How can a small helical protein grip a surface where long, positively charged side chains lie among exposed leucines and phenylalanines? Charged groups are costly to take out of water, while oily ones prefer to be covered. This site, on a PBP domain-containing protein from Paraglaciecola, has both. Every structure and every verdict on binding below comes from computation, with nothing measured.

Target sequence: MNYLRNLLLFVLIPISTDVFCERIYVVVNENNVQEIDAEVVKQIYSDKVSFWKNGEGILVFELPVKSNAREKFAQNILNKSAISTQRDWSNRFVNNTIKNEVKMKPQRLVAKFVSLKESAIGYVSESEINNLNGLKIVMIID

Starting minibinder, 78 residues: MSREDYMRRLRKYIRKFRRYERRMARKRMSREERARVRTKMKAVRSTMREVEREIESGSPNVENYVDDLVELIKELLQ

In silico complex, binder last:
């Protein structure tokens, strides 16, 4: 009797092991009216698209290469490690082939810069953002 | 950059931000425009509080925080 009761308690308490994988918000300025899906985000961060449809240049925010949020974004959007995506940006700089303006900022600042600049795109984990004022979420990565 | 140099730059841009705040407080604008301006000023203010905490704690990263704040104010003023 006690064995069966204890077994049911274990079954009734599902524990998600995904607590380490914070949700990532891909964000743009609230006044950016672009239609943005995962393919557009991939093209921007692969440096294949560098202008919004209104002709304004895209300002791309990247996180530091050691960030867990950057690793998750790179794997989900680009199917690459964060280190590999950093190498890609570095190669584009060195070869003078880079099309986008790219800025690396600590995660705590990305939302602030995107809220100030209509042409900006960035991504942040949900734990690093207190509110979404001035922002529009265009993609969520679970 | 010396402590004196980045502190002088910090004071310069805080003064520029305070002038911006006064201009926006007097400027005629729609309710929607005022809300957008308020959001941008809040972003700068929260970053100013971060810099203040770093200075008070004696952090080795203060210059980086000052640089980030100055850049944020520059973006606001453009």

The binder meets the target with its second and third helices. Each round edits the parent sequence, meaning the best design so far.

## Round 1

Q: Does the E71D+E75K variant still hold onto the target as well as before?

A: No, it is predicted to hold on far less well, and the parent sequence stays. On helix 3, binder E71 forms salt bridges with target K103 and K105, while binder E75 lies against target F113 and L116. The variant cannot be placed reliably on the target. A new lysine may be repelled by this positive surface, but the two edits are not tested separately.

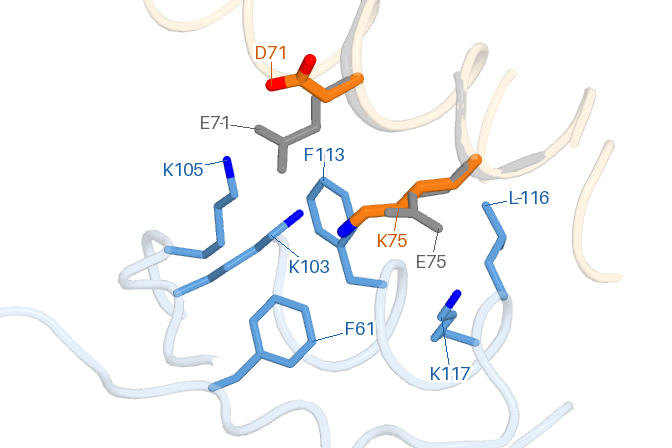
E71D+E75K laid onto the parent's pose near target K103, K105, F113 and L116, with old side chains gray, new ones orange and target residues blue. Dashes in these pictures mark polar contacts in a single prediction; the text goes by what most predictions agree on, which may be fewer bonds.

## Round 2

Q: Can you tell me if E50D compromises binding?

A: Yes, predicted binding is compromised, so the edit is dropped. Binder E50, on helix 2, pairs with target R108 and K112, whereas the variant has no dependable bound arrangement. Aspartate keeps the charge but is one carbon shorter, which suggests that reach matters here.

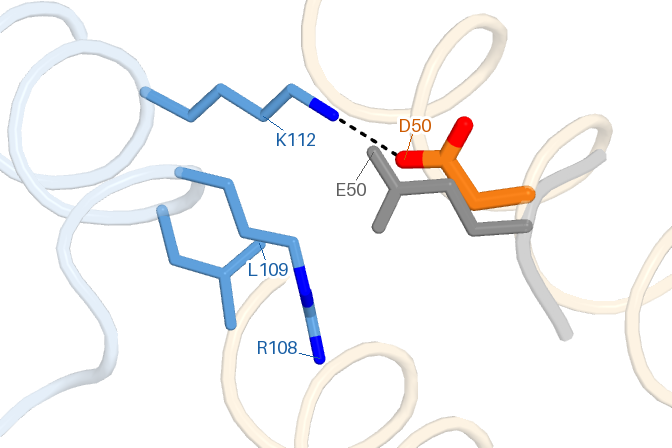
E50D beside target R108, L109 and K112.

## Round 3

Q: How would you characterise the impact of K42E on the bound state?

A: The modelled bound state is stabilised, and K42E joins the parent sequence. Neither side chain at this helix 2 position keeps a lasting contact with the target, so contacts do not explain the gain. Making the binder less positive may ease its approach to a positive site.

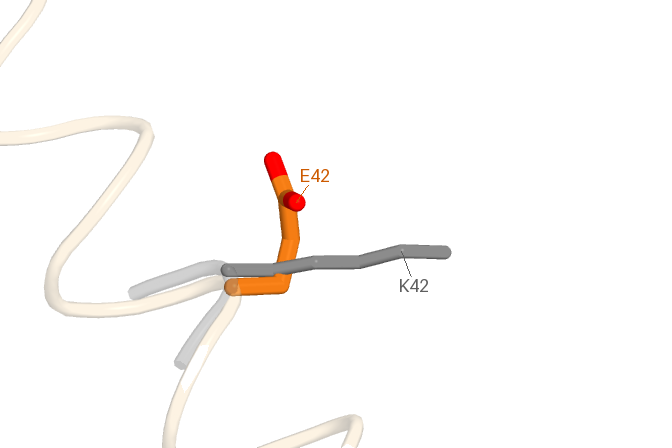
K42E, with no target residue near enough to be drawn.

## Round 4

Q: Does R36K+L76A hold on as well as the parent sequence?

A: Yes, about as well in the prediction, and the parent sequence is retained. On binder helix 2, lysine at 36 only grazes target E30 and N31, as arginine does. On helix 3, binder L76 rests on target L116, which alanine hardly reaches. Neither original side chain seems essential.

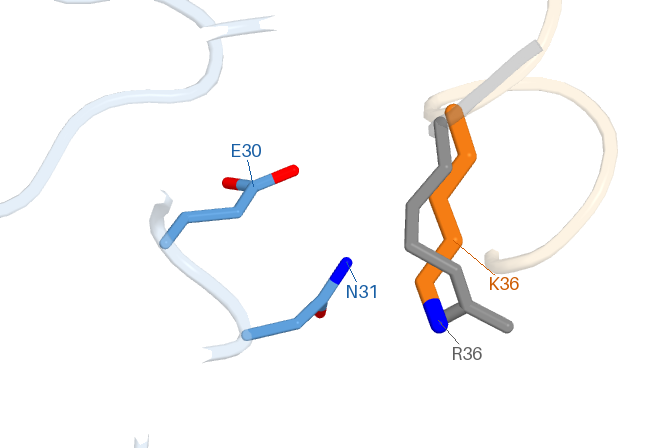
R36K near target E30 and N31.

## Round 5

Q: Does R36A compromise binding?

A: No, predicted binding is essentially intact, though the edit is not adopted. Binder R36 brushes target E30 and N31, and alanine keeps only a faint touch on E30. The positive charge apparently adds little at this edge of the interface.

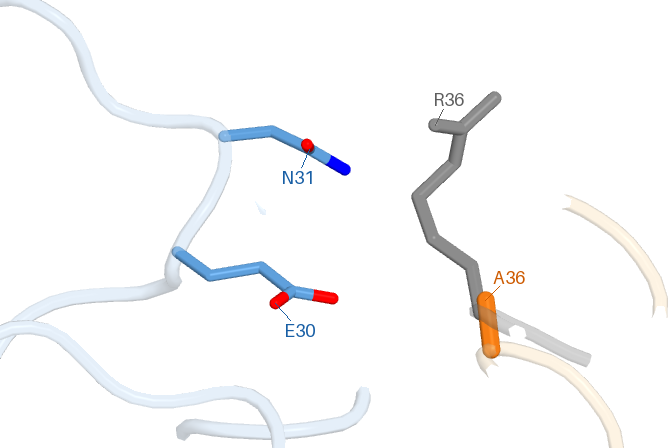
R36A near target E30 and N31.

## Round 6

Q: What does E75M do to the bound state?

A: The computed bound state is greatly stabilised, and E75M is carried forward. In the parent sequence, binder E75 forms a salt bridge with target K103 and leans on F113. Methionine gives up that bridge and lies across target F113, L116 and K117. Elsewhere, binder E50 settles against target R108 and loses its bridge to K112. A flexible, nonpolar side chain probably covers the oily patch better than a carboxylate, which prefers water.

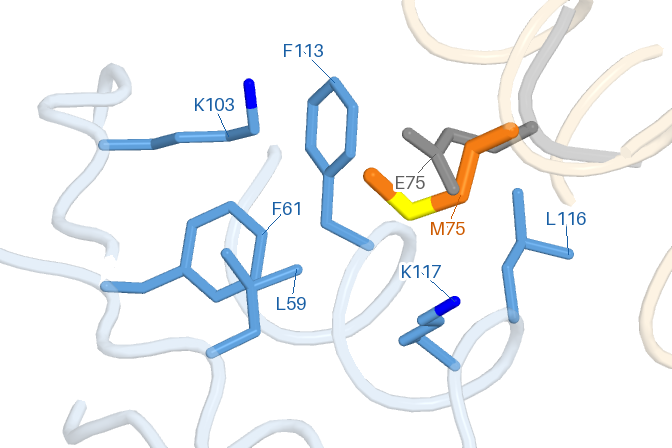
E75M among target K103, F113, L116 and K117.

## Round 7

Q: Does T39S+M75Q keep the same hold on the target?

A: No, its predicted hold is much weaker, and both edits are discarded. On helix 2, binder T39 rests against target N133, which serine only skims. Glutamine at binder position 75 still meets target F113 and L116 but loses K117. A polar amide probably suits that patch poorly, although T39S may share the blame.

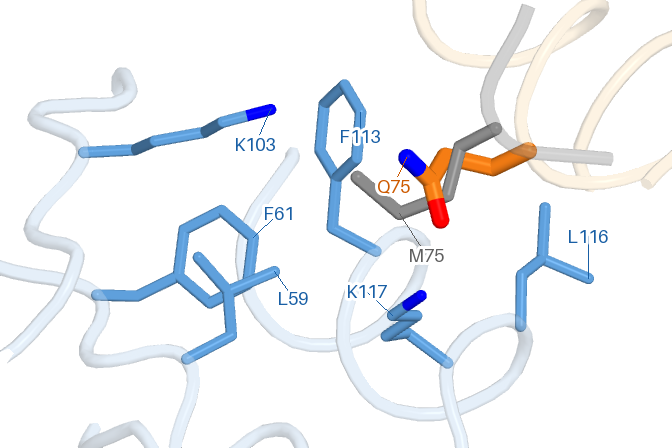
M75Q facing target F113, L116 and K117.

## Round 8

Q: Can you tell me if T47G+M75D compromises binding?

A: Yes, predicted binding is severely compromised, and the parent sequence stands. Binder T47 hydrogen bonds to target K112, and binder M75 covers the patch around target F113. With both replaced, the binder's placement is uncertain. Glycine removes a hydroxyl and may loosen helix 2, while aspartate brings charge to an oily surface. Either or both could be responsible.

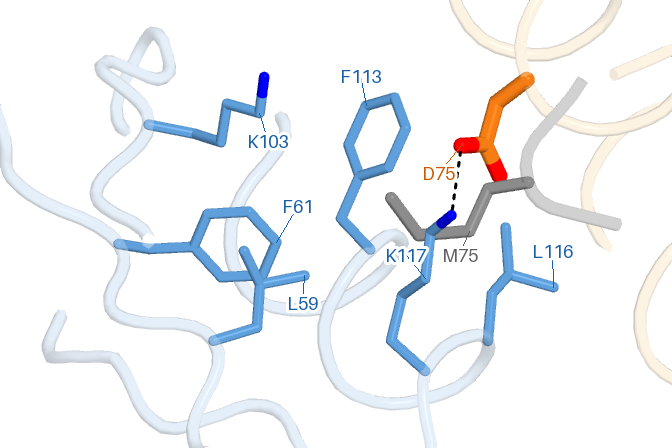
M75D near target K103, F113, L116 and K117.

## Round 9

Q: How does M29L+M75V affect the bound state?

A: The modelled bound state is destabilised, so neither edit is kept. Binder position 29 lies in a loop, without persistent target contact before or after. Valine at 75 touches target F113, L116 and K117 just as methionine does, and binder E50 regains its bridge to target K112, so the contacts offer no clear cause. Short, branched valine may fill the space or suit the helix less well, but the loop edit cannot be excluded.

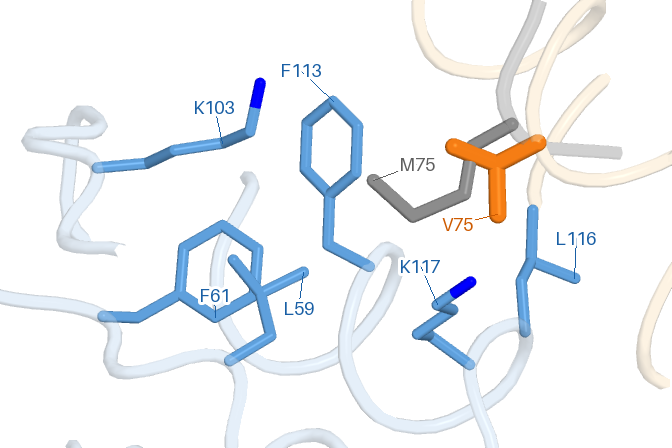
M75V beside target F113, L116 and K117.

## Round 10

Q: Does the L76I variant hold on as well as before?

A: No, it is predicted to hold on less well, and leucine stays. Both binder side chains rest on target L116. Since alanine is tolerated here in round 4, lost contact is an unlikely reason. Isoleucine branches next to the backbone and may sit awkwardly in helix 3.

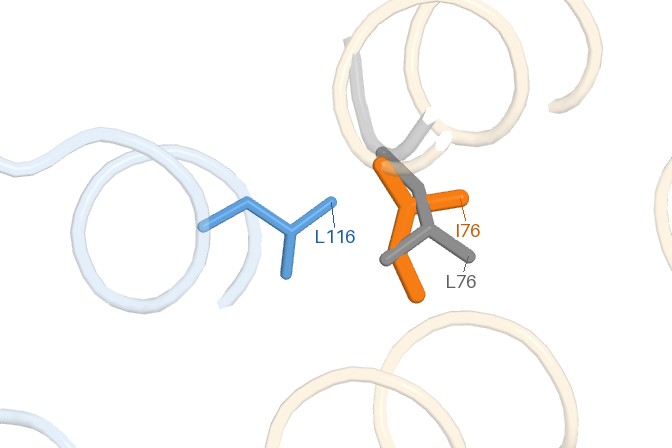
L76I next to target L116.

## Round 11

Q: Does E50D compromise binding now that the parent sequence carries K42E+E75M?

A: Yes, predicted binding suffers again, and E50 is retained. Binder E50 lies along target R108 and forms a salt bridge with it. Aspartate pairs with target K112 instead, and binder L76 loses its contact with target L116. The shorter acid can find a partner, but apparently cannot reproduce glutamate's fit against the arginine.

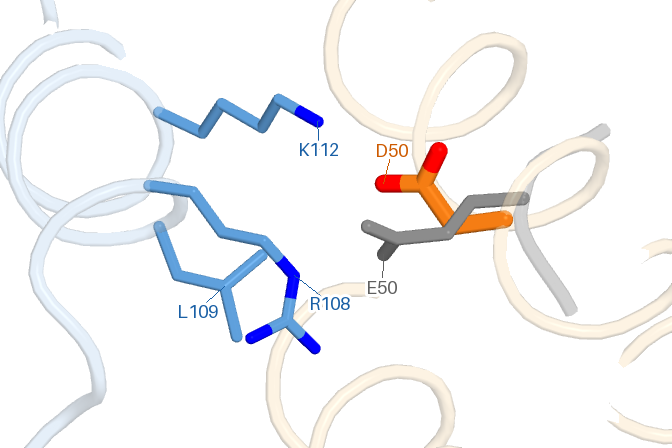
E50D with target R108, L109 and K112.

## Round 12

Q: How would you characterise the impact of L72V on the bound state?

A: The computed bound state is strongly destabilised, and the edit is rejected. From helix 3, binder L72 presses against target K112, F113 and L116, while valine only grazes these and L109. Nearby contacts shift too, with binder D68 switching its salt bridge from target K105 to R108. Valine probably leaves the centre of the interface underfilled.

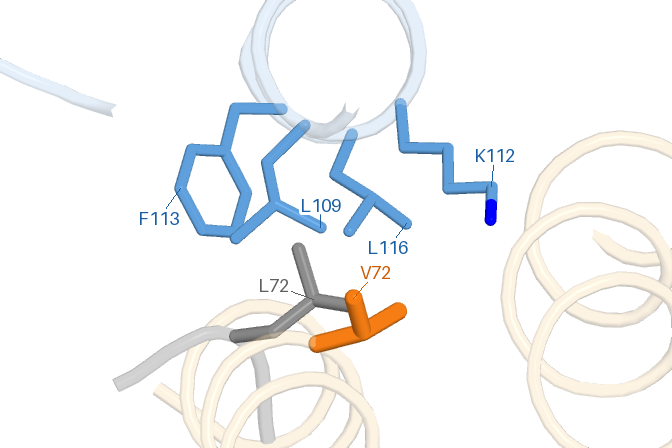
L72V among target L109, K112, F113 and L116.

## Round 13

Q: Does E71F hold onto the target as well as the parent sequence?

A: No, it is expected to hold on far less well, and it is set aside. Binder E71 bridges target K103 and K105 and touches F113, whereas the variant yields no trustworthy bound structure. Phenylalanine cannot balance the two lysines, which suggests that charge matters more here than contact with the neighbouring ring.

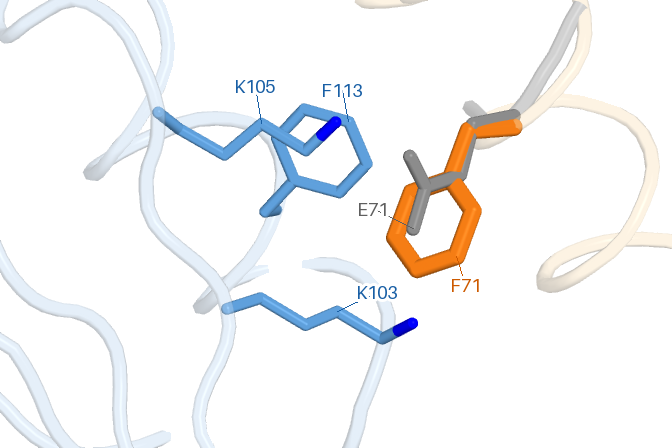
E71F laid onto the parent's pose beside target K103, K105 and F113.

## Round 14

Q: Can you tell me if E71R+L72W compromises binding?

A: Yes, predicted binding is badly compromised, and the parent sequence is unchanged. The variant cannot be positioned with confidence, so its contacts are unknown. Arginine would put positive charge where binder E71 pairs with target K103 and K105. Tryptophan may overfill the space binder L72 occupies against target K112, F113 and L116. Their effects cannot be separated.

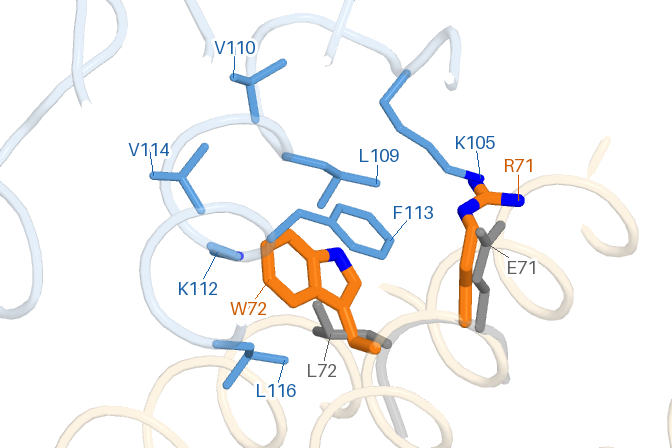
E71R+L72W laid onto the parent's pose near target K105, K112, F113 and L116.

## Round 15

Q: What is the impact of A43Q on the bound state?

A: The modelled bound state is destabilised, and alanine remains. Both side chains at this helix 2 position touch target K112, so the contacts leave the loss unexplained. A larger, polar group may be harder to accommodate where the helix runs close to the target.

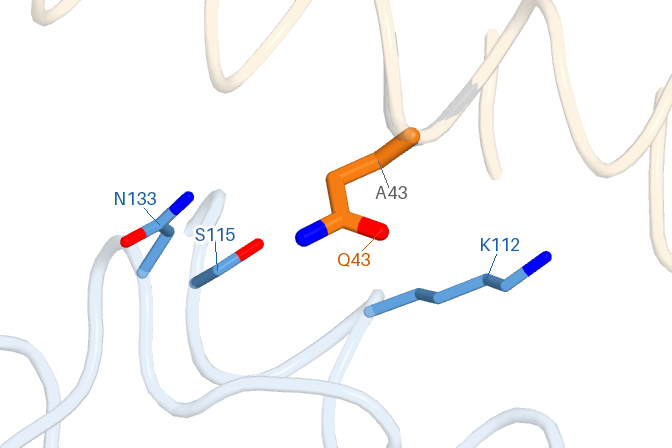
A43Q near target K112, S115 and N133.

## Round 16

Q: Does the D68S+E71D variant still hold on as well as before?

A: Yes, it is predicted to hold on even better, and both edits enter the parent sequence. On helix 3, binder D68 bridges target K105 and touches L109, whereas serine lies against F113. Binder D71 keeps the bridges to target K103 and K105 and the contact with F113.

Helix 2 adjusts as well. Binder A43, S46 and T47 gain contacts with target L116, K112 and L109 respectively. Binder T47 loses its hydrogen bond to target K112, and contacts with target E30 and N133 lapse. The smaller side chains may let the helices settle more snugly, though neither edit can be credited alone. The result also points to E75K as the likelier problem in round 1.

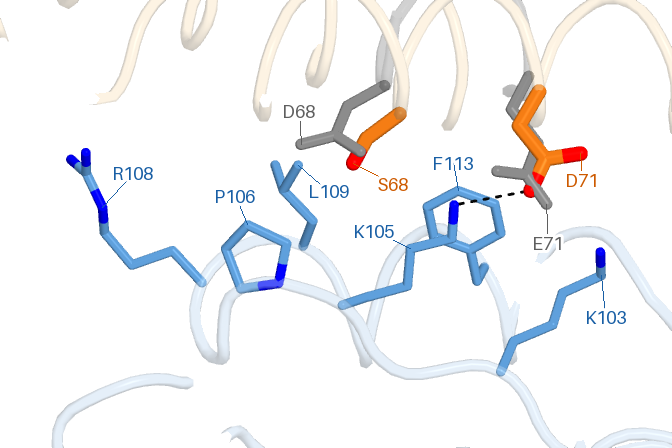
D68S+E71D facing target K103, K105, L109 and F113.

## Round 17

Q: Does S46T compromise binding?

A: Yes, predicted binding falls sharply, so serine is kept. On helix 2, binder S46 rests against target K112 and hydrogen bonds to it. Threonine keeps the touch but loses the bond. Binder E50 also swaps its salt bridge from target R108 to K112, and binder A43 leaves target L116. The extra methyl group may turn the hydroxyl away and disturb how the helix sits.

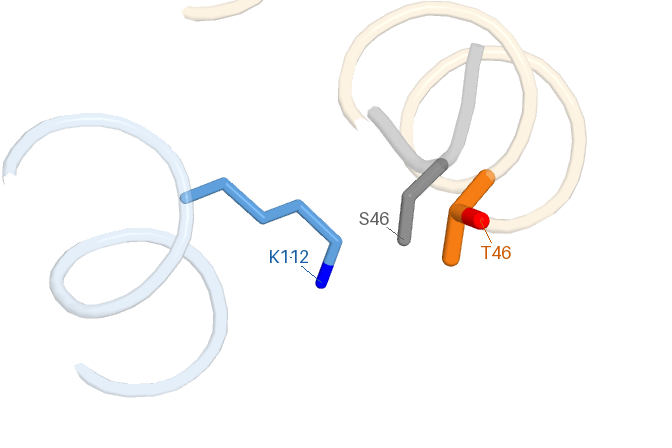
S46T beside target K112.

## What this target wants

The best design carries K42E+D68S+E71D+E75M. It is predicted to bind far better than the starting minibinder, and its interface is modelled with confidence.

Final sequence: MSREDYMRRLRKYIRKFRRYERRMARKRMSREERARVRTKMEAVRSTMREVEREIESGSPNVENYVDSLVDLIKMLLQ

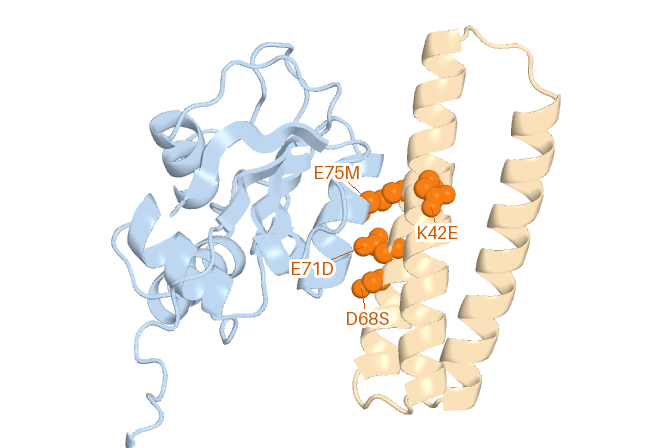
The whole final complex, with the target pale blue, the binder pale orange and side chains that differ from the start shown as orange spheres.

The predictions favor a nonpolar centre on binder helix 3. Leucine at 72 covers target F113 and L116, and methionine at 75 reaches target L59, K103 and F113 in the final model. Binder L76 adds a contact with target L116 that seems less essential.

They also favor acids on either side of that centre: glutamate at binder position 50 for target R108, and an acid at binder position 71 for target K103 and K105. The best design uses aspartate at 71 together with serine at 68. Facing target K112, small residues do best, with alanine at binder position 43 and a hydrogen-bonding serine at 46. Glutamate at binder position 42 helps without direct contact, while position 36 tolerates change.

In the binder, the predictions argue against shortening 50 or 72, enlarging 43 or 46, removing the negative charge at 71, and placing isoleucine at 76. Charged, polar or short branched residues at 75 also look unfavorable, although much of that evidence comes from paired edits.